The antibody Fv covered a surface of strands, helices and loops on a bacterial RelE/ParE family toxin from a type II toxin-antitoxin system. Much of this surface mixed basic and aromatic side chains, with a small acidic patch under the heavy chain.

Target sequence: MYQLHIHKDAEKAFKKAPKRIREKAFICLKHFRDNGVKDCPYSIDTLKGKFKKFKYLEAKIGKDYRIVFRINEQDIYIRYAGTHNALGTG

Starting design: VH: QVQLVQSGAEVAKPGTSVKLSCKASGYTFTSYAIQWVKQRPGQGLEWIGTIRPRSGNTGYAQKFQGKATLTADKSSKTVYMHLSSLASEDSAVYYCARIDPYIEGLLDYWGQGTSVTVSS VL: DIVMTQSHLSMSTSLGDPVSITCKASQDVIDSVAWYQQKPGQSPRRLIYSASSRDIGVPDRFTGSGAGTDFTFTISSVQAEDLAVYYCQQYADFTITFGGGTKLEIK

Modelled complex:
């Protein structure tokens, strides 16, 4: 079991997202809490540059929607969420 | 309401050790890491290390490896810091602080501080 | 280790004037910088997180800006109760390092 820590920026992004995206985000976050990233139904990728250096990962929960997070032991820190263009993940 | 109450002032001789305590209340003790911070008189803040009470896992700044040891007692909701081989540079106020529930690495509630004086 | 440098140990200002305190990180920390206020005889209090976000209950005169390596903390109109030491802090790599502090004095 993992503990989720959701940054206020990510919470704001989820509240602004379409209902369909919020439902997918919930599925992703529930999976993270129960299993971590193992067998996640969404693609999990490493980011590049400074984000990789600080061990950030991204979950692709829609065509254009991303959750950016990192893991320290059994703590998962959700830092950013939003569309690919809004986050600038290229 | 969240509180961190620290143990009282310590006076110790060089070469001895001291164990400081930080008792938490008003929140789920095992859900948040506790950080320790040193401040020598008239000087700045130095991070000592962190402890996760759920697992007992610790991390230390390199300067304090071998000097400080952090432990937690879940039943009393208390974190302890043991300082070994005390020297004059260990004379300081020591704070415990709780990690922010939403923002990794930030400190939202601080204890009142414990003064340690090492005198020859 | 990521080193946080506050180049001024102290700054003197007048009531009502603006003041800016700078902090430089030894490497890119994105926006993972916080600012703490420590009044005489008190524990530190967090004012700013994520470089520019004010904590709950922090007056509007306190602002933060910057990203990457260069960060600024500004008080737009200094009040008497702002007499304190101000510390920047990084939290980018799961370690914590503080700047050396900048003491604000009011003349």
């Amino acid at each position: 079991m993992y503990q989720l820590h959701i940054h206020k920026d990510a919470e704001k992004a989820f509240k602004k997202a379409p209902k369909r995206i919020r439902e997918k985000a919930f599925i992703c976050l529930k999976h993270f809490r129960d299993n971590g990233v193992k067998d996640c139904p969404y693609s999990i990728d490493t980011l590049k540059g400074k984000f990789k250096k600080f061990k950030y990962l991204e979950a692709k929960i829609g065509k254009d929607y991303r959750i950016v997070f990192r893991i320290n032991e059994q703590d998962i820190y959700i830092r950013y969420a939003g569309t690919h263009n809004a986050l600038g993940t290229g | 309401q969240v509180q961190l109450v620290q143990s009282g002032a310590e006076v110790a001789k060089p070469g001895t050790s001291v164990k400081l305590s930080c008792k938490a209340s008003g929140y789920t003790f095992t859900s948040y890491a506790i950080q320790w911070v040193k401040q020598r008189p008239g000087q700045g803040l130095e991070w000592i290390g962190t402890i996760r009470p759920r697992s007992g896992n610790t991390g230390y700044a390199q300067k304090f490896q071998g000097k400080a040891t952090l432990t937690a007692d879940k039943s009393s909701k208390t974190v302890y810091m043991h300082l070994s081989s005390l020297a004059s540079e260990d004379s300081a106020v020591y704070y415990c602080a709780r990690i922010d529930p939403y923002i990794e690495g930030l400190l939202d509630y601080w204890g009142q501080g414990t003064s340690v004086t090492v005198s020859s | 280790d990521i080193v946080m440098t506050q180049s001024h140990l102290s700054m003197s200002t007048s009531l009502g004037d603006p003041v800016s305190i700078t902090c430089k990180a030894s490497q890119d920390v994105i926006d993972s910088v916080a600012w703490y206020q420590q009044k005489p005889g008190q524990s530190p209090r967090r004012l700013i997180y994520s470089a520019s976000s004010r904590d709950i209950g922090v007056p509007d005169r306190f602002t933060g800006s910057g990203a990457g390596t260069d960060f600024t903390f500004t008080i737009s109109s200094v009040q008497a109760e702002d007499l304190a030491v101000y510390y920047c802090q990084q939290y980018a790599d799961f370690t914590i390092t503080f700047g050396g502090g900048t003491k604000l004095e009011i003349k």

All structures and binding effects came from computed models of the complex, not from measurement. Residues are numbered sequentially along each chain; binder positions are marked heavy or light, and all others are the target's.

At the start, heavy R52 formed a salt bridge with D75, and CDR-H3 lay against H5, H7 and Y77. Light D28 and light D31 paired with K50 and R79, respectively, while light I30 nestled against K50, F51 and F54. Each step modified the parent sequence, meaning the best design so far.

## Step 1: Heavy 102, light 53 and 92

Heavy Y102R with light S53T/A92L made predicted binding far weaker. In the parent, light A92 touched F54 and made a backbone hydrogen bond to R70, while the other replaced residues had little target contact. Leucine may have crowded that site, but the variant could not be placed reliably, so the cause stayed unclear.

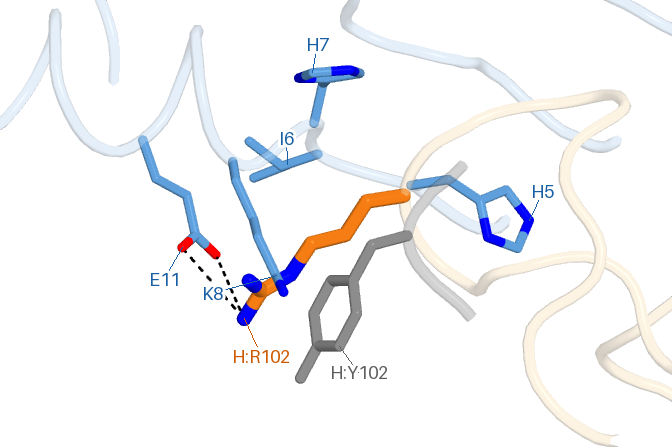
Heavy Y102R is shown near H5, I6 and H7, with the old side chain gray, the new one orange and target residues blue. Here and below, any dashes link polar atoms that lie close in one sampled model; a bond that most other predictions lack is treated as absent in the text.

## Step 2: Light 49 and 92

Light Y49L/A92G sharply lowered predicted affinity. Light Y49 had only grazed H7 and K8. Glycine at light 92 removed the methyl group beside F54 and could have loosened the loop, although no trustworthy model of the complex emerged to support this.

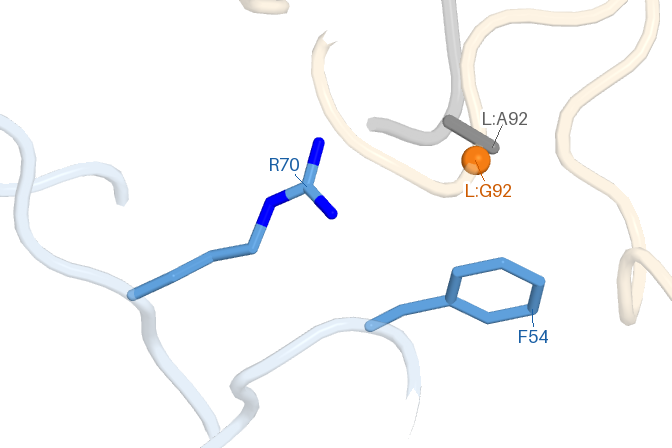
Light A92G is shown beside F54 and R70.

## Step 3: Heavy 101 and light 91

With heavy P101L and light Y91F, predicted affinity rose, and this variant became the parent sequence. The positions kept their backbone hydrogen bonds, to H5 and R70 respectively, so the contacts did not explain the gain. Replacing proline frees the backbone, and removing a hydroxyl makes a ring easier to bury; either might have helped.

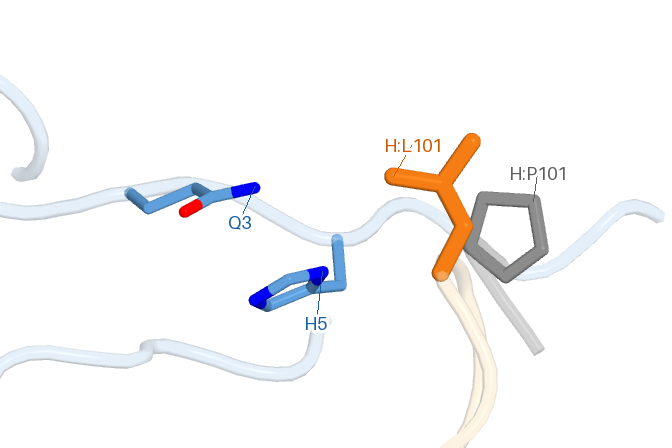
Heavy P101L is shown with Q3 and H5.

## Step 4: Heavy 103, light 30 and 92

Heavy I103W plus light I30L/A92P gave weaker predicted binding. The tryptophan reached Y56 and R70, where isoleucine had merely brushed H7. However, light L30 lost touch with F51, and light F91 lost its backbone bond to R70. The added aromatic contact apparently did not offset the other changes.

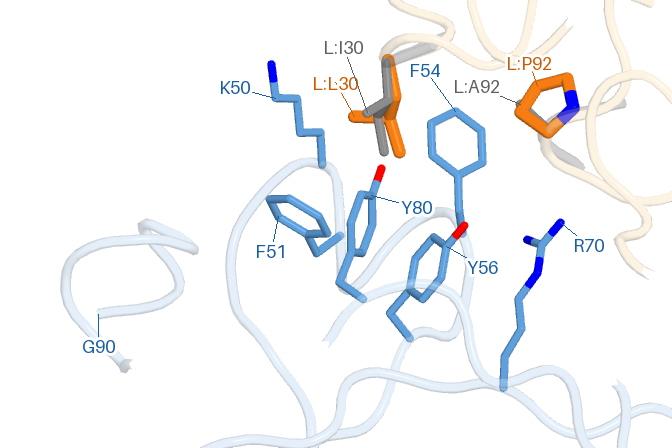
Light I30L/A92P is shown among K50, F51, F54, Y56 and R70.

## Step 5: Heavy 103, light 32 and 49

Heavy I103T with light S32E/Y49E strengthened predicted binding, and all three substitutions were carried forward. Light S32 had scarcely reached Y56, whereas glutamate hydrogen-bonded to Y56 and Y80 and formed a salt bridge with R79. In the framework, light E49 replaced tyrosine's hydrogen bond to K8 with a salt bridge and also bonded to H7.

Heavy 103 remained marginal. Matching acids to this basic surface was therefore the likeliest benefit, though the substitutions were not separated here.

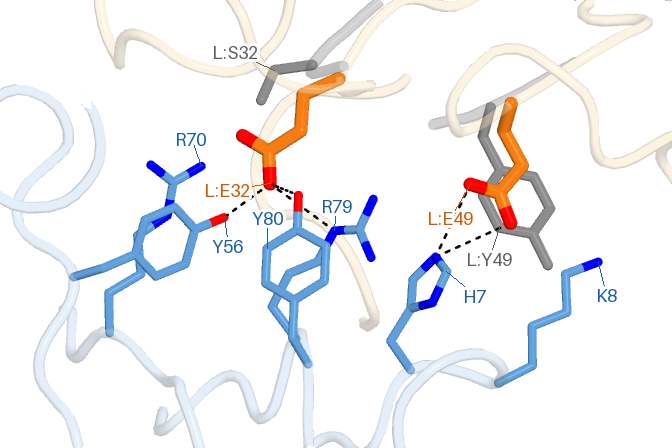
Light S32E/Y49E is shown with H7, K8, Y56, R79 and Y80.

## Step 6: Heavy 101, light 30 and 32

After heavy L101K and light I30L/E32D, predicted affinity fell steeply. The shorter light D32 kept a hydrogen bond to Y56 but let go of R79 and Y80, a plausible source of the loss. Heavy K101 also traded packing against H5 for a backbone bond, while light L30 kept its neighbours and added Y56.

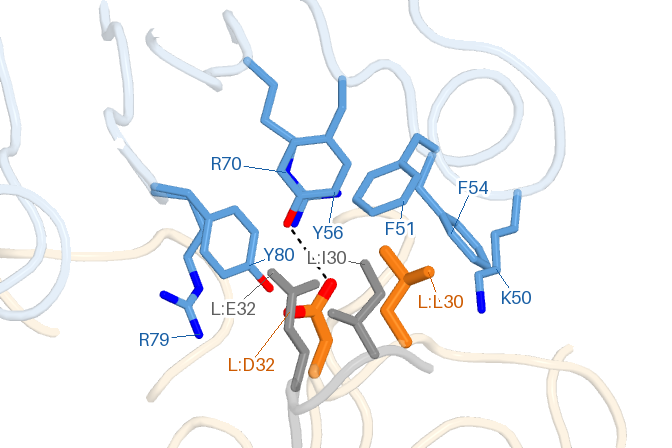
Light I30L/E32D is shown with F51, F54, Y56, R79 and Y80.

## Step 7: Light 30, 50 and 91

Light I30W/S50H/F91D left predicted binding much weaker. The parent had light I30 against K50, F51 and F54, light S50 bonded to H7 and R79, and the light F91 backbone bonded to R70. Bulkier rings or the new charge may have disturbed this fit, but the variant's position on the target was too uncertain to tell.

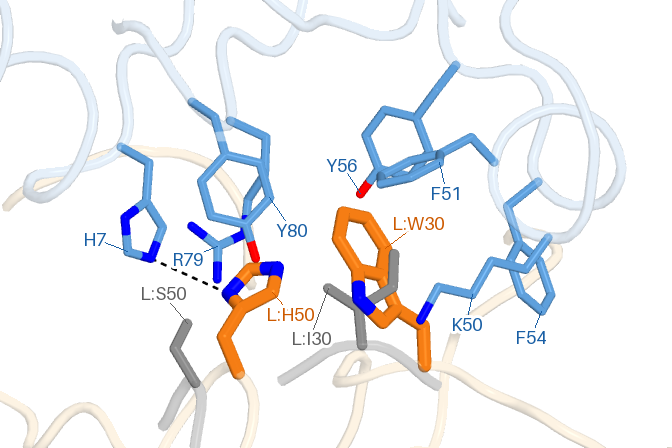
Light I30W/S50H is shown with H7, K50, F51, F54 and R79.

## Step 8: Heavy 101 and 102, light 50

Heavy L101W/Y102L with light S50N reduced predicted affinity. Tryptophan added contact with Q3, but heavy L102 only skimmed the surface where tyrosine had rested on I6 and H7. Light N50 kept the hydrogen bond to H7 and lost the one to R79, and light D31 lost its bond to Y80. These losses may have outweighed the gains.

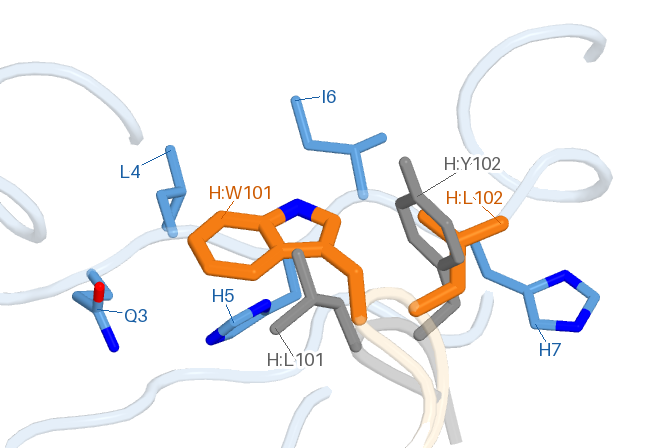
Heavy L101W/Y102L is shown along Q3, H5, I6 and H7.

## Step 9: Light 54 and 93

Light R54S/D93N produced a large drop in predicted affinity. Light R54 had hardly touched K8, and light N93 lay against F54 just as aspartate had, so local contacts offered little explanation. Farther away, N72 lost contact with heavy R52 and heavy E104 and met light F94, suggesting a shifted fit.

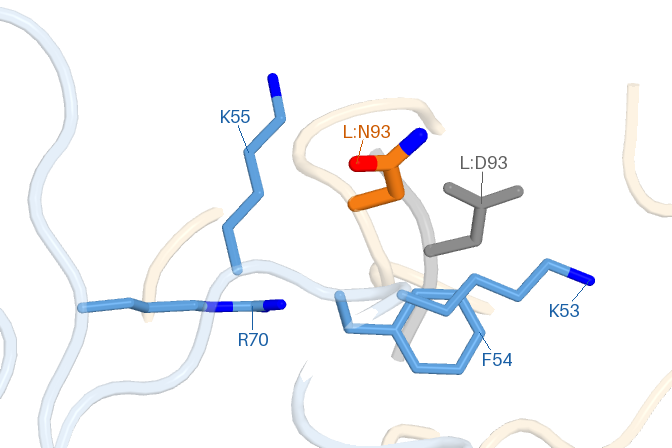
Light D93N is shown near K53, F54, K55 and R70.

## Step 10: Light 94

Light F94Q left predicted binding about the same, and the parent was retained. Phenylalanine had leaned on K55 and R70, whereas glutamine only grazed K55, and the light F91 backbone bond to R70 disappeared. The ring therefore seemed dispensable.

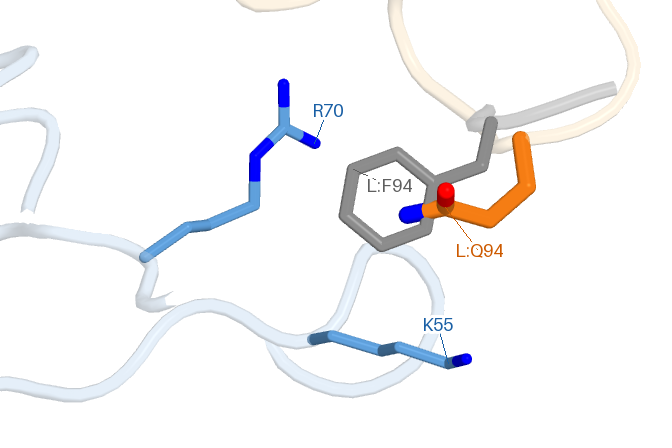
Light F94Q is shown beside K55 and R70.

## Step 11: Heavy 101, light 32 and 91

With heavy L101P and light E32F/F91Y, predicted binding was far weaker. Light F32 still lay against Y56, R79 and Y80, but could not supply glutamate's hydrogen bonds or salt bridge. The other substitutions undid step 3, here removing packing against H5 and a backbone bond to R70, so phenylalanine could not take all the blame.

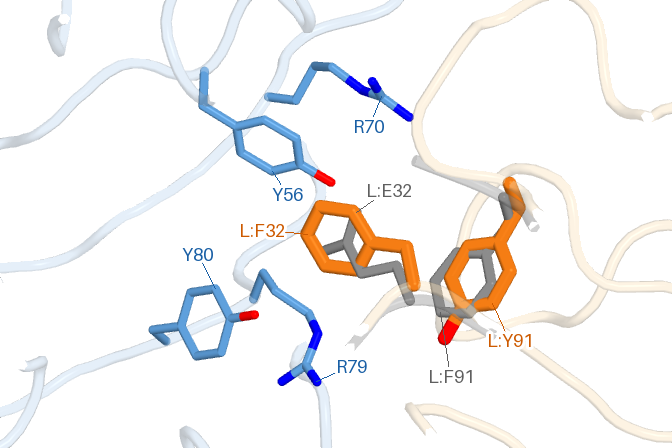
Light E32F/F91Y is shown with Y56, R70, R79 and Y80.

## Step 12: Heavy 99

Heavy I99E raised predicted affinity and joined the parent sequence. Isoleucine had made no consistent target contact, and glutamate only just reached Y77, while light F91 lost its backbone bond to R70. Direct contacts did not account for the gain; longer-range attraction to the basic target was one possibility.

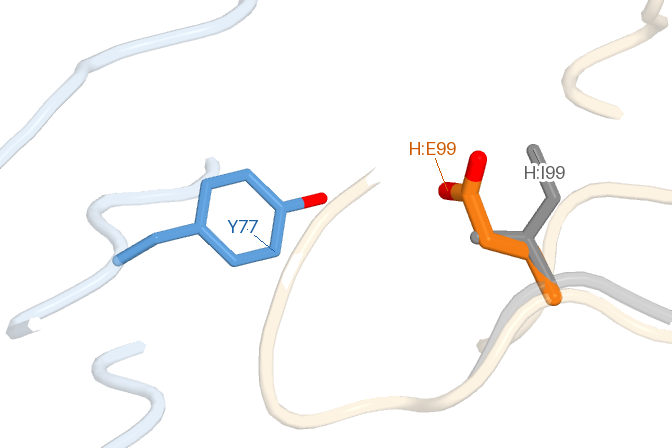
Heavy I99E is shown near Y77.

## Step 13: Heavy 55, light 28 and 30

Heavy S55G with light D28E/I30S greatly weakened predicted binding. Each substitution altered a contact residue: heavy S55 had hydrogen-bonded to E73, light D28 had paired with K50, and light I30 had covered K50 and F51. Losing a hydroxyl and a hydrophobic side chain could have been costly, but the variant had no dependable binding geometry to inspect.

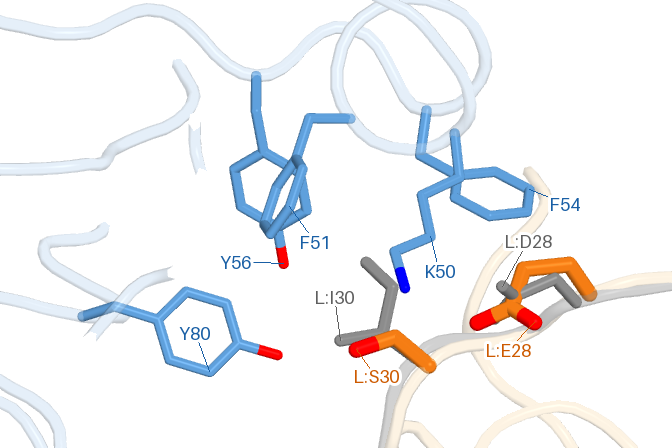
Light D28E/I30S is shown near K50, F51 and F54, with the variant overlaid on the earlier design's pose.

## Step 14: Light 49

On changing to aspartate in light E49D, predicted affinity fell. The salt bridge to K8 survived, but the hydrogen bond to H7 did not, and CDR-H3 contacts rearranged. Since charge was unchanged, glutamate's extra methylene probably mattered by letting it reach both partners.

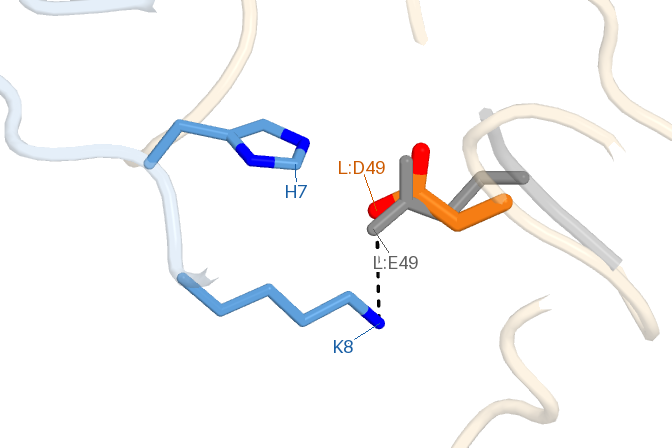
Light E49D is shown with H7 and K8.

## Step 15: Light 32

Light E32D alone made predicted binding far weaker. This time aspartate preserved the hydrogen bonds to Y56 and Y80 and the salt bridge to R79, but lost close packing against Y56 and R79. Together with steps 5, 6 and 11, this suggested that the site needed both a carboxylate and enough length to fill it.

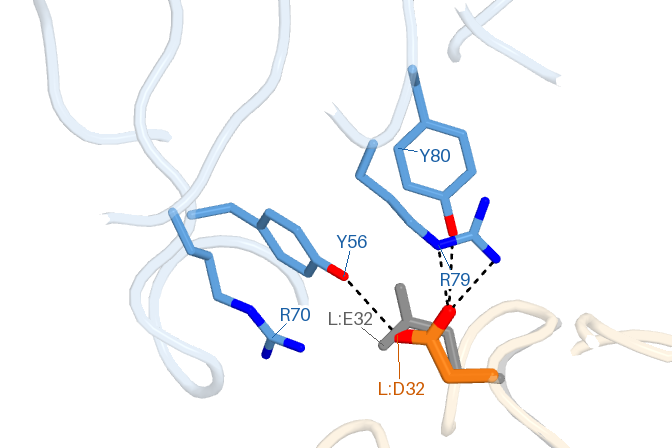
Light E32D is shown among Y56, R70, R79 and Y80.

## Step 16: Heavy 102

Heavy Y102L made little difference to predicted affinity and was not kept. Leucine rested on H5 instead of H7, while heavy T103 took up contact with H7. This tolerance hinted that the loss in step 8 came from the accompanying substitutions, although the parent had since changed.

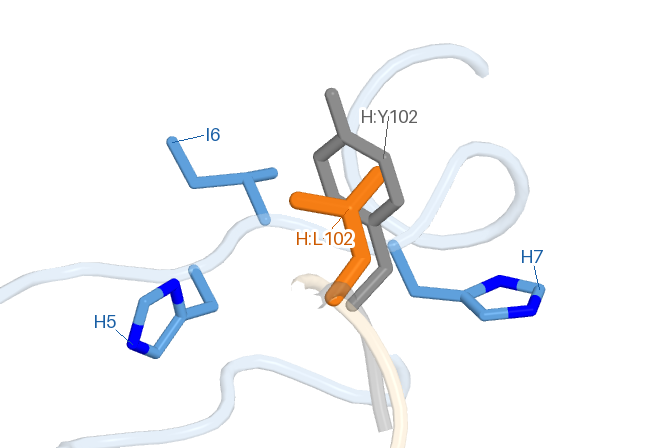
Heavy Y102L is shown beside H5, I6 and H7.

## The resulting design

The best design came from step 12, with far stronger predicted binding than the start. It carried heavy I99E/P101L/I103T and light S32E/Y49E/Y91F.

Final design: VH: QVQLVQSGAEVAKPGTSVKLSCKASGYTFTSYAIQWVKQRPGQGLEWIGTIRPRSGNTGYAQKFQGKATLTADKSSKTVYMHLSSLASEDSAVYYCAREDLYTEGLLDYWGQGTSVTVSS VL: DIVMTQSHLSMSTSLGDPVSITCKASQDVIDEVAWYQQKPGQSPRRLIESASSRDIGVPDRFTGSGAGTDFTFTISSVQAEDLAVYYCQQFADFTITFGGGTKLEIK

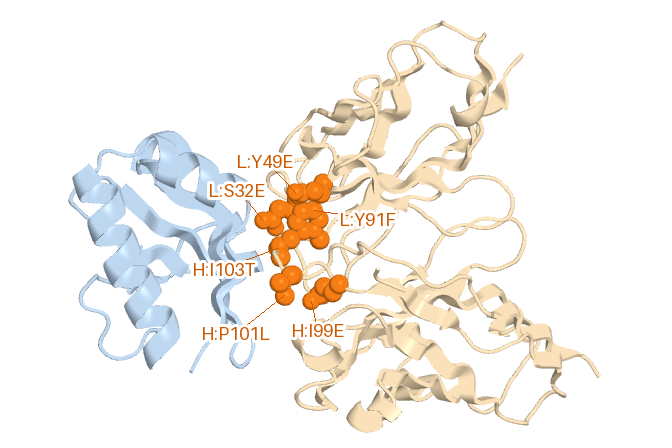
The final complex is shown with the target pale blue, the binder pale orange and side chains that differ from the start as orange spheres.

The predictions favored acidic side chains with sufficient reach: glutamate at light 32 for Y56, R79 and Y80, and at light 49 for H7 and K8. They also favored glutamate at heavy 99, and heavy L101 together with light F91, for less clear reasons.

Around these, the preferred interface kept hydrophobic light I30 against K50 and F51, small light A92 against F54, and acids at light 28 and 31 facing K50 and R79. Basic heavy R52 and R54, with polar heavy S55 and N57, met the target's acidic E73 and D75 patch. Light 94 tolerated glutamine, and heavy 102 tolerated leucine.

The predictions argued most clearly against shortening light E32 or light E49 to aspartate. They also favored leaving light 30, 50 and 92, and the light 54 and 93 pair, alone, although those positions were changed only in combinations.